# Antibody substitutions at the Gar1 interface

The target is the H/ACA RNA-protein complex protein Gar1 from Thermoprotei.

Target sequence: MRRLGYFIHRSSTGKLVVKLVSPRPPKIGVRVLNSKGRVVGRVIDVIGPVRSPYAIIKPTLSGVKLREYEELYLK

Starting antibody Fv, numbered sequentially along each chain: VH: EVQLQESGPSLVKPSQTLSLTCSVTGDSVTSNFWSWIRKFPGNKLEYMGYILPDGGTIYHPSLKSRISITRDTSKNQHYLQLSSVTTEDTATYYCANFNGDYWGEGTLVTVSA VL: DIVLTQSPATLSVTPGDSVSLSCRASQSVDDILHWYQQKSHESPRLLIKYASESVSGIPSRFSGSGSGTDFTLSINSVETEDFGMYFCQQELDLPFTFGGGTKLEIK

Modelled complex:
Amino acid sequence: MRRLGYFIHRSSTGKLVVKLVSPRPPKIGVRVLNSKGRVVGRVIDVIGPVRSPYAIIKPTLSGVKLREYEELYLK
Amino acid sequence: EVQLQESGPSLVKPSQTLSLTCSVTGDSVTSNFWSWIRKFPGNKLEYMGYILPDGGTIYHPSLKSRISITRDTSKNQHYLQLSSVTTEDTATYYCANFNGDYWGEGTLVTVSA
Amino acid sequence: DIVLTQSPATLSVTPGDSVSLSCRASQSVDDILHWYQQKSHESPRLLIKYASESVSGIPSRFSGSGSGTDFTLSINSVETEDFGMYFCQQELDLPFTFGGGTKLEIK
């Protein structure tokens, strides 16, 4: 179980935007958990400059609520 | 390699508190989510609850009034307590990591007068 | 609570047969459904995660499919070591729940 980063906001297309906390990018397709261990989606992209990367997450259909700056985990 | 081992009494009397220990090696108890699951006679599995990396807990609603999951970071252990037990709490109790790929051997706890 | 209904309750087969085990959810769980095997006197063993993803160390004869409410575990050419209980588990919504199990036994 590894920390992914912090939830920032949803994009205009409904994806989850996450500020990464590690220089190692997550693999595409890896599942993402909220701070309570619920699956919120999977990584579909990593964007941004090398020193300030972001992950883009395709959310689950259930739509688990996320707080701004909530800590997220890789499963 | 992560290893989990349950320990505690195998016989508990009705109305008492069931107390079990899960000893973790190969990972830190604070770096993961850790679960308790039980299997009743007749092969019914119940996800009892789990402890979060920050020490918070999530419990099955039917157990919430009787269950406590705690940890001791210095011993790298987490614990299950289930109060006011009845014979219906007779089961094999497992600890597992949250991902479900590492399980303890399980311990049978019988609740009998 | 999300109820997972497994069928059949018991499946009697000869080694070498190919079989399918069913798990139906009372509401959609997306693909957030896992399959476990449990043999007598052993702990549960994760076989398939997220409906269809392989797990390291699991023989390739095990595969999973489905999404939403209907899920299948397939075993291609059952081996003698495969006899035992099989459980599905959903991890979408709390409380996390298991199916009632399918017993795979020798005919």
């Amino acid at each position: 179980m590894r920390r992914l980063g912090y939830f920032i906001h949803r994009s205009s297309t409904g994806k989850l935007v996450v500020k990464l906390v590690s220089p190692r990018p997550p693999k595409i397709g890896v599942r993402v958990l909220n701070s309570k261990g619920r699956v919120v989606g999977r990584v579909i992209d990593v964007i941004g400059p090398v020193r300030s990367p972001y992950a883009i997450i395709k959310p689950t259909l259930s739509g688990v609520k996320l707080r701004e700056y909530e800590e997220l985990y890789l499963k | 390699e992560v290893q989990l081992q349950e320990s505690g009494p195998s016989l508990v009397k009705p109305s008492q508190t069931l107390s079990l220990t899960c000893s973790v090696t190969g990972d830190s108890v604070t770096s993961n989510f850790w679960s308790w699951i039980r299997k009743f006679p007749g092969n019914k599995l119940e996800y009892m609850g789990y402890i979060l990396p920050d020490g918070g807990t999530i419990y099955h609603p039917s157990l919430k009034s009787r269950i406590s999951i705690t940890r001791d970071t210095s011993k790298n252990q987490h614990y299950l307590q289930l109060s006011s037990v009845t014979t219906e709490d007779t089961a094999t109790y497992y600890c597992a990591n949250f991902n479900g790929d590492y399980w303890g051997e399980g311990t049978l706890v019988t609740v009998s007068a | 609570d999300i109820v997972l209904t497994q069928s059949p309750a018991t499946l009697s087969v000869t080694p070498g047969d190919s079989v399918s085990l069913s798990c139906r959810a009372s509401q959609s769980v997306d693909d957030i459904l896992h399959w476990y095997q449990q043999k007598s006197h052993e702990s549960p063993r994760l076989l398939i995660k997220y409906a269809s993803e392989s797990v390291s160390g699991i023989p390739s004869r095990f595969s999973g499919s489905g999404s939403g409410t209907d899920f299948t575990l397939s075993i291609n050419s059952v081996e003698t070591e495969d006899f035992g209980m099989y459980f599905c588990q959903q991890e979408l919504d709390l409380p996390f729940t298991f199916g009632g199990g399918t017993k795979l036994e020798i005919k």

Every structure and every effect on binding described here is a computed prediction, not a measurement.

## The VL loops and Gar1's basic side chains

The predicted binding call for VL E91→Q/L92→Y is a loss against the starting design, which serves as the parent sequence. VL E91 forms a salt bridge with Gar1 K75, whereas glutamine, similar in size but neutral, finds no stable contact. VL Y92 keeps the leucine's backbone hydrogen bond to Gar1 R38 and its packing against S62, while VL D30 loses its hydrogen bond to the Gar1 L61 backbone. The missing charge pair is a likely cause, though the tyrosine may contribute.

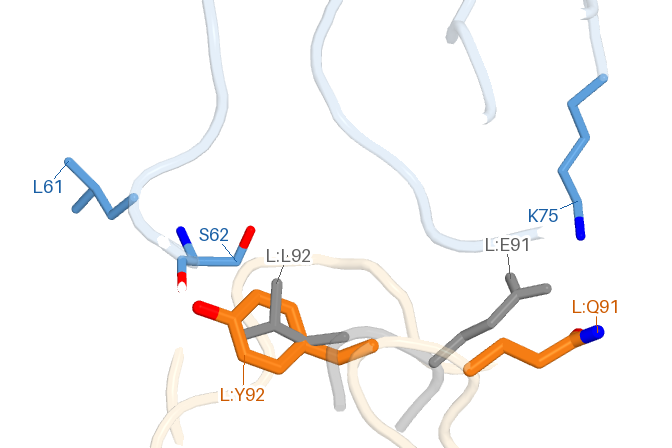
VL E91→Q/L92→Y beside Gar1 L61, S62 and K75, with old side chains in gray, new ones in orange and target residues in blue. In every panel, a dashed line is a polar contact in that particular model; a bond that most other predictions lack is treated as absent in the text.

VL D31→K/D93→N is flagged as probably far looser than the parent sequence in the prediction. In the parent, VL D31 pairs with Gar1 R31, and VL D93 with Gar1 R38. The variant reverses one charge and removes the other, and it cannot be placed reliably on the target. A lysine facing an arginine plausibly turns attraction into repulsion.

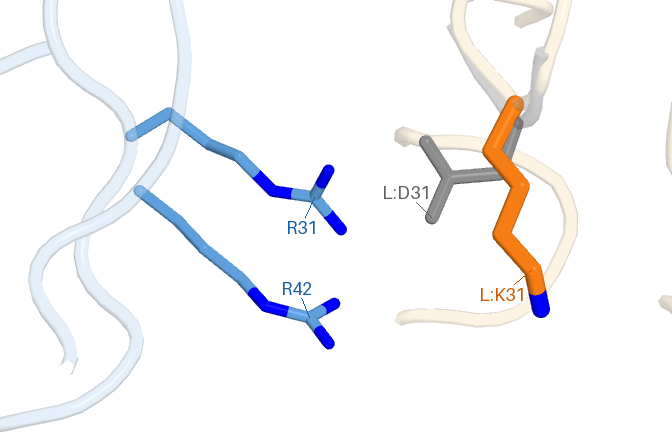
VL D31→K overlaid on the parent pose, near Gar1 R31 and R42.

The complex between Gar1 and the VL E91→S/F96→Y variant is predicted to hold much less tightly than the parent complex. No dependable binding geometry emerges, so only the old contacts offer clues. Serine cannot replace the salt bridge from VL E91 to Gar1 K75. VL F96 only grazes Gar1 G37, but an added hydroxyl could crowd that spot or be buried without a partner.

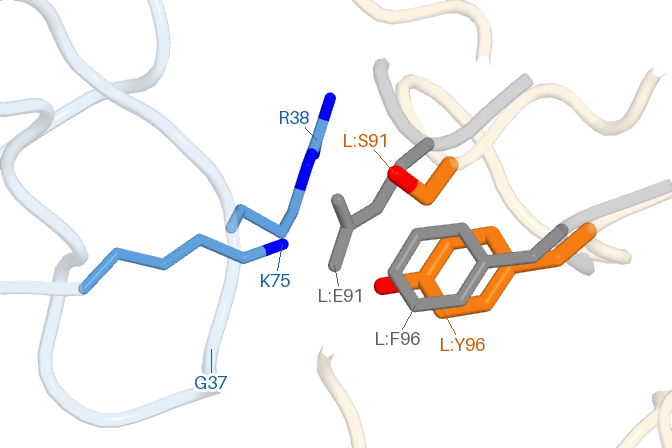
VL E91→S/F96→Y overlaid on the parent pose, with Gar1 G37, R38 and K75.

For VL D93→E/L94→I, the computed binding call is essentially no change. The salt bridge from VL D93 to Gar1 R38 fades to a glancing contact with the longer glutamate, and VL I94 does not maintain the leucine's packing on that arginine. This suggests that these side-chain contacts with Gar1 R38 are not decisive. The starting design remains the parent sequence.

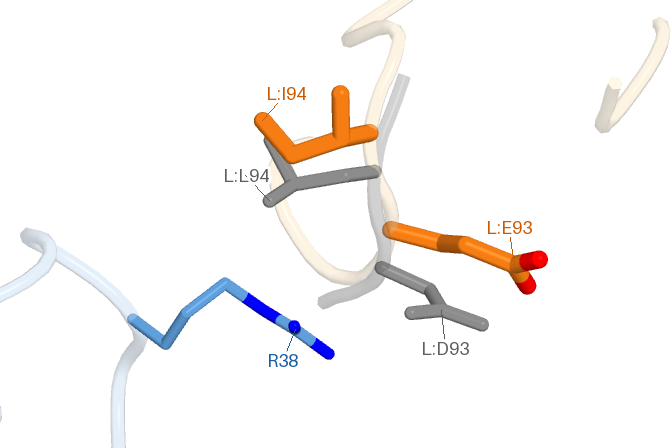
VL D93→E/L94→I next to Gar1 R38.

## CDR-H2, CDR-L2 and CDR-L3

The prediction flags VH L52→V/VL Y50→N as probably tighter than the parent sequence. VH V52 still rests against Gar1 K36, so a smaller hydrophobic side chain appears sufficient there. VL Y50 lies against Gar1 R31, V39 and K75 and hydrogen-bonds to K75, while the asparagine retains only the packing on R31. The contacts do not explain the gain, and neither substitution can be credited alone. Both are carried forward in the new parent sequence.

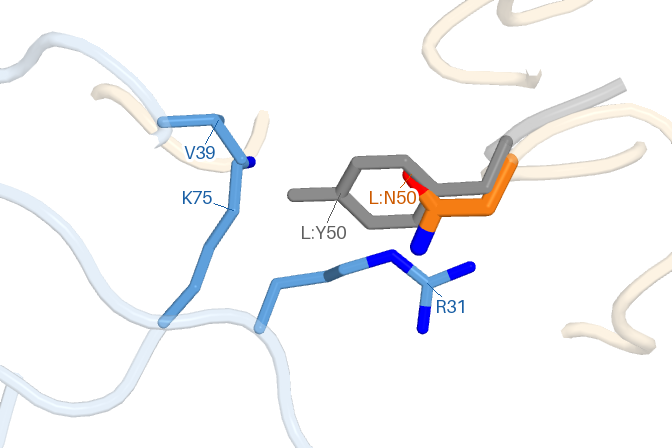
VL Y50→N with Gar1 R31, V39 and K75.

The VH P53→F/VL L94→R variant is expected to bind Gar1 about as tightly as the parent sequence. VH F53 keeps the proline's contact with Gar1 Y73 and also reaches M1. VL R94 still lies along Gar1 R38 and adds a hydrogen bond to the K36 backbone, but it brings two positive charges together. Elsewhere, VH Y50 gains contact with Gar1 G37, VH F33 loses Gar1 Y73, and VL L92 loses its backbone hydrogen bond to Gar1 R38. Gains and costs may cancel, and neither substitution is kept.

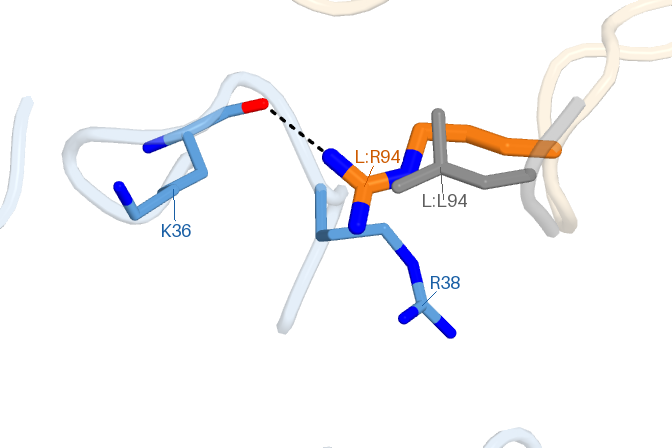
VL L94→R beside Gar1 K36 and R38.

The modelled binding call for VH F33→S/VL E91→A is a large loss. In the parent, the VH F33 ring sits against Gar1 M1, L33, G37 and Y73, a largely nonpolar patch that a small, polar serine is poorly suited to cover. Alanine at VL 91 also removes the charge that pairs with Gar1 K75. The variant has no well-defined placement, and either substitution could be responsible.

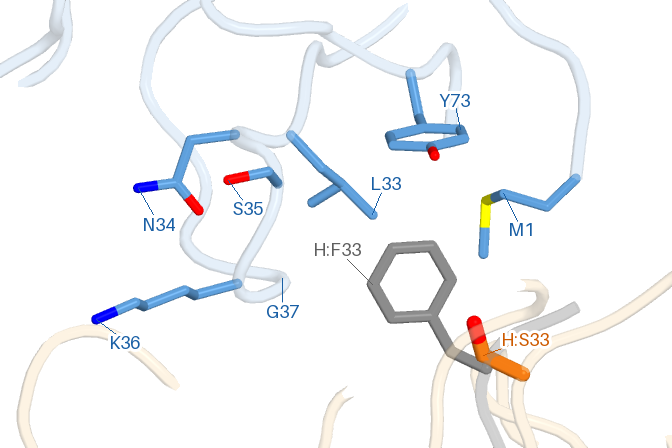
VH F33→S overlaid on the parent pose, facing Gar1 M1, L33 through G37, and Y73.

VH V52→K/VL L94→F is flagged by the computation as probably looser than the parent sequence. VH K52 stays against Gar1 K36 and adds a hydrogen bond to the S35 backbone, but VL F94 gives up the leucine's contact with Gar1 R38. VH Y50 and VH I58 also stop packing against Gar1 K36, and VL L92 leaves Gar1 S62. The new hydrogen bond apparently does not pay for the packing lost across the interface.

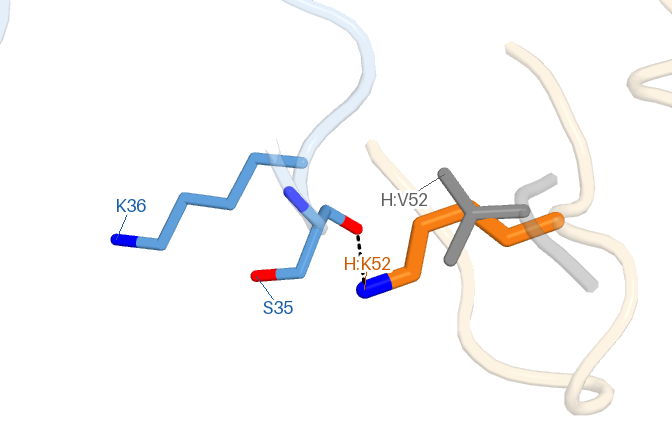
VH V52→K beside Gar1 S35 and K36.

## CDR-H3, CDR-H1 and the VL loops across from them

The complex of Gar1 with the VH F98→S/VL D93→E variant is predicted to be far weaker than the parent complex. VH F98 normally joins VH F33 in covering Gar1 M1, L33 and G37, while VL D93 pairs with Gar1 R38. How the variant would sit is unresolved. Because VL D93→E is tolerated in an earlier variant, the lost aromatic ring is the likelier cause, although the backgrounds differ.

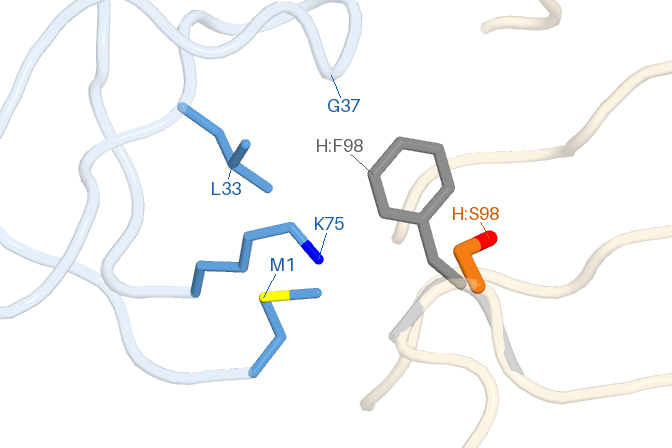
VH F98→S overlaid on the parent pose, with Gar1 M1, L33, G37 and K75.

For VL D30→G/F96→W, the predicted binding call is a heavy loss. VL D30 touches Gar1 L61 and hydrogen-bonds to its backbone; glycine removes that side chain and may loosen the loop. Tryptophan adds bulk where VL F96 just brushes Gar1 G37. With no trustworthy bound structure for the variant, both remain possible explanations.

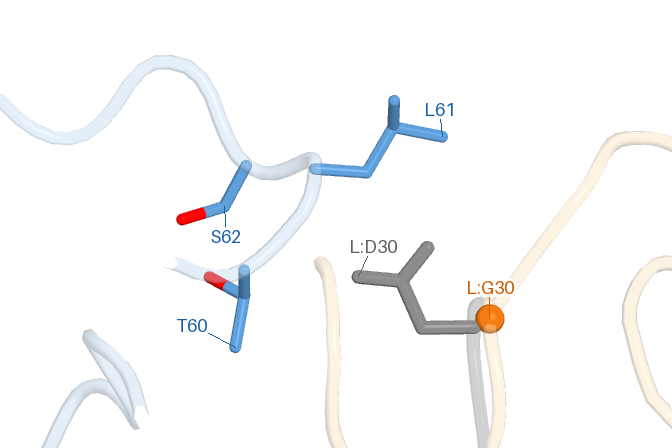
VL D30→G overlaid on the parent pose, near Gar1 T60, L61 and S62.

VH N32→D/N99→Q is flagged as probably indistinguishable from the parent sequence in predicted binding. VH D32 settles against Gar1 M1, which the asparagine scarcely reaches. The longer VH Q99 keeps the contact with Gar1 K75 and also extends to M1. Extra contact with this terminal methionine seems to bring little, and the parent sequence is unchanged.

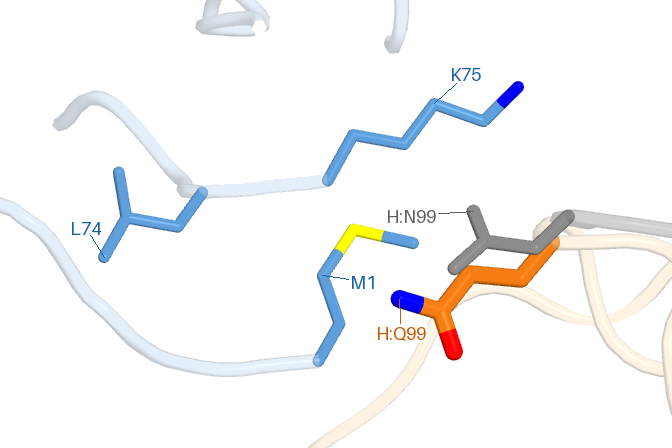
VH N99→Q with Gar1 M1, L74 and K75.

The VH N32→I/P53→A variant is expected to bind Gar1 more tightly than the parent sequence. VH I32 trades the asparagine's marginal contact with Gar1 M1 for packing against Y73, and VH A53 retains the proline's contact with that same tyrosine. A branched hydrophobic side chain suits an aromatic surface, which may explain the gain, though replacing proline could also let CDR-H2 settle differently. Both substitutions join the parent sequence.

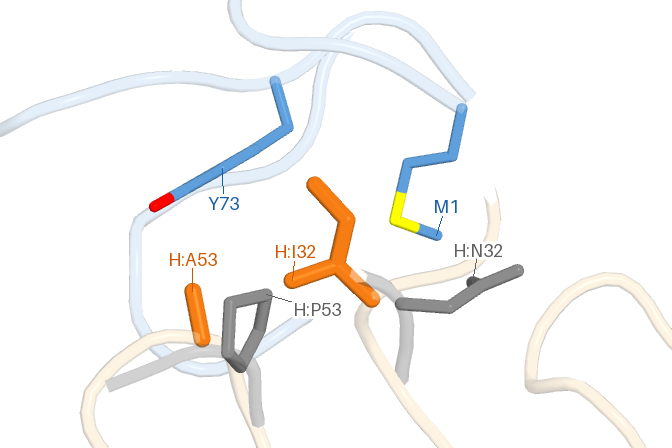
VH N32→I/P53→A beside Gar1 M1 and Y73.

## The aromatic residues around Gar1 K36 and G37

The computed binding call for VH F33→S/V52→S is a large loss. Serines replace both the ring covering Gar1 M1, L33, G37 and Y73 and the valine resting on Gar1 K36, and no convincing complex results. VL E91 is intact this time, so the two variants carrying VH F33→S together point toward the ring's importance, although neither isolates it.

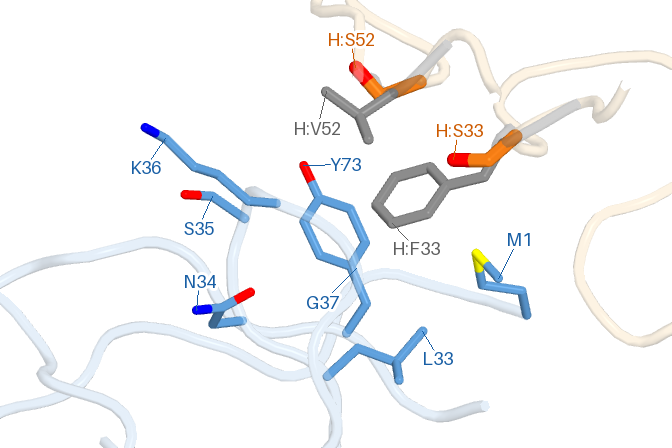
VH F33→S/V52→S overlaid on the parent pose, facing Gar1 M1, L33 through G37, and Y73.

The prediction flags VH I58→G/VL F96→Y as probably much looser than the parent sequence. Glycine removes the VH I58 side chain that leans on Gar1 K36, tyrosine adds a hydroxyl near Gar1 G37, and the variant's position on the target becomes uncertain. Every variant that enlarges VL F96 fares badly, suggesting a tight space or a role in VH–VL pairing. Each also removes another contact, however, so this remains an inference.

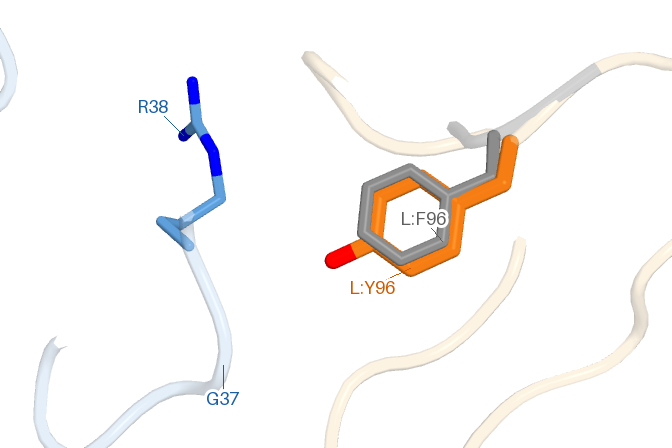
VL F96→Y overlaid on the parent pose, near Gar1 G37 and R38.

The complex between Gar1 and the VH F33→H/Y50→T variant is modelled as far less tight than the parent complex. Histidine offers a smaller, more polar ring to the patch that VH F33 covers. Threonine is probably too short to replace VH Y50, which lies along Gar1 K36 and hydrogen-bonds to its backbone. No reliable placement is available to show which change matters more.

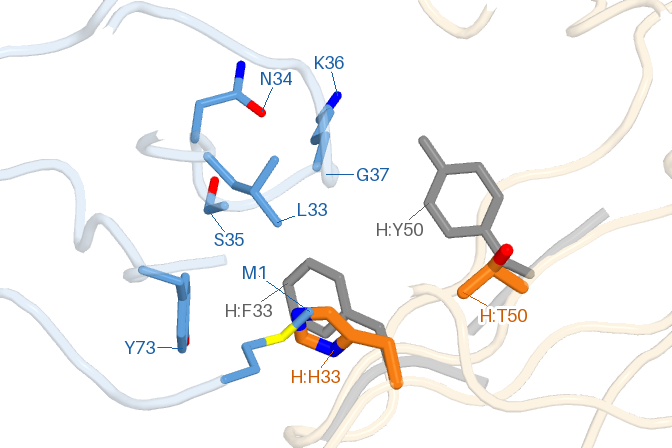
VH F33→H/Y50→T overlaid on the parent pose, with Gar1 M1, L33 through G37, and Y73.

For VH F33→Y/VL L92→S, the predicted binding call is a steep loss. VL L92 hydrogen-bonds to Gar1 R38 through its backbone, which serine could in principle still do, though the leucine may help shape the loop. Tyrosine keeps the ring at VH 33 but adds a hydroxyl that may not fit against Gar1 L33 and G37. The variant's binding geometry is too uncertain to confirm this.

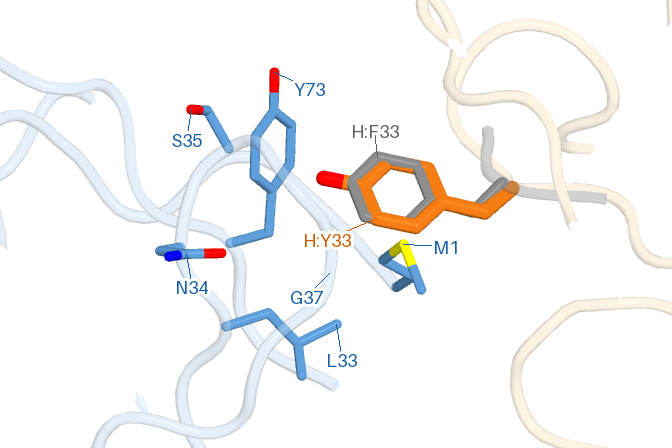
VH F33→Y overlaid on the parent pose, near Gar1 M1, L33, N34, S35, G37 and Y73.

VH F33→Y/F98→I is flagged as probably far looser than the parent sequence in the modelling. Both phenylalanines that share Gar1 M1, L33 and G37 change, one gaining a hydroxyl and the other giving way to a branched aliphatic chain, and no clear bound arrangement remains. The patch may depend on the shape of these rings as well as their hydrophobicity. The parent sequence is retained.

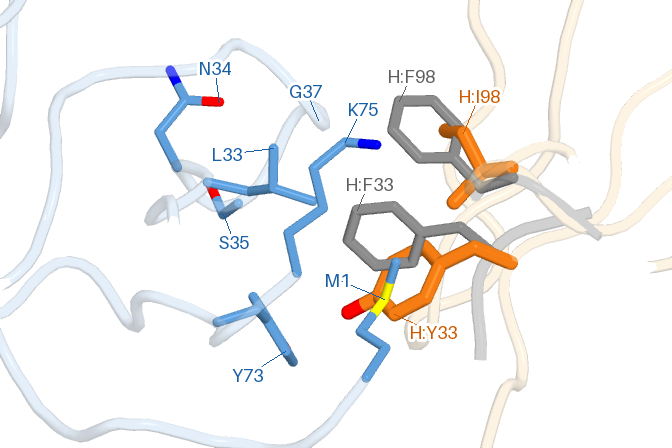
VH F33→Y/F98→I overlaid on the parent pose, with Gar1 residues including M1, L33, G37, Y73 and K75.

## The whole interface

The best design overall carries VH N32→I/L52→V/P53→A and VL Y50→N. It is predicted to bind more tightly than the starting design, with moderate confidence in the modelled interface.

Final sequence: VH: EVQLQESGPSLVKPSQTLSLTCSVTGDSVTSIFWSWIRKFPGNKLEYMGYIVADGGTIYHPSLKSRISITRDTSKNQHYLQLSSVTTEDTATYYCANFNGDYWGEGTLVTVSA VL: DIVLTQSPATLSVTPGDSVSLSCRASQSVDDILHWYQQKSHESPRLLIKNASESVSGIPSRFSGSGSGTDFTLSINSVETEDFGMYFCQQELDLPFTFGGGTKLEIK

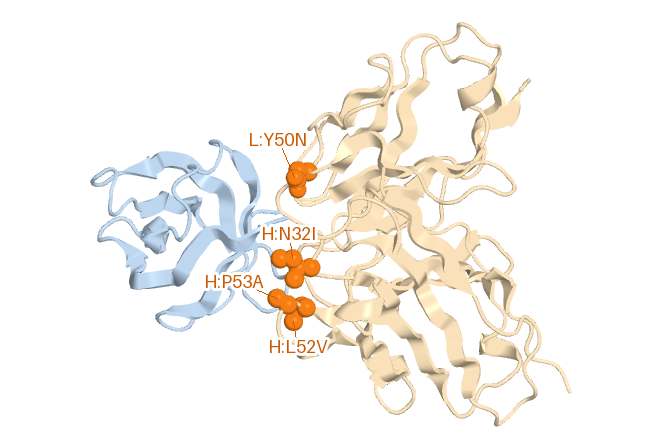
The whole final complex, with Gar1 in pale blue, the antibody in pale orange and the side chains that differ from the start as orange spheres.

The predictions favor a nonpolar core, with phenylalanines at VH 33 and VH 98 covering Gar1 M1, L33 and G37. Beside them, VH I32 and VH A53 join VH F33 against Gar1 Y73, while VH Y50, V52 and I58 supply aromatic and aliphatic packing around Gar1 K36. Because the substitutions come in pairs, these preferences for single positions are inferred.

On the VL side, the predictions favor acidic partners for the target's basic residues, especially VL E91 for Gar1 K75 and probably VL D31 for Gar1 R31, which the untested VL E53 also engages. A small asparagine serves at VL 50, and VL 96 is best left as phenylalanine. VL 93 and VL 94, facing Gar1 R38, allow some variation.

The changes to avoid, by these predictions, are shrinking the core phenylalanines or making them more polar, enlarging VL F96, stripping the packing around Gar1 K36, neutralizing VL E91 and placing a positive charge opposite Gar1 R31. Added contacts alone are a poor guide: variants that newly reach Gar1 M1 bring no predicted gain, while one that gives up contacts at VL 50 does.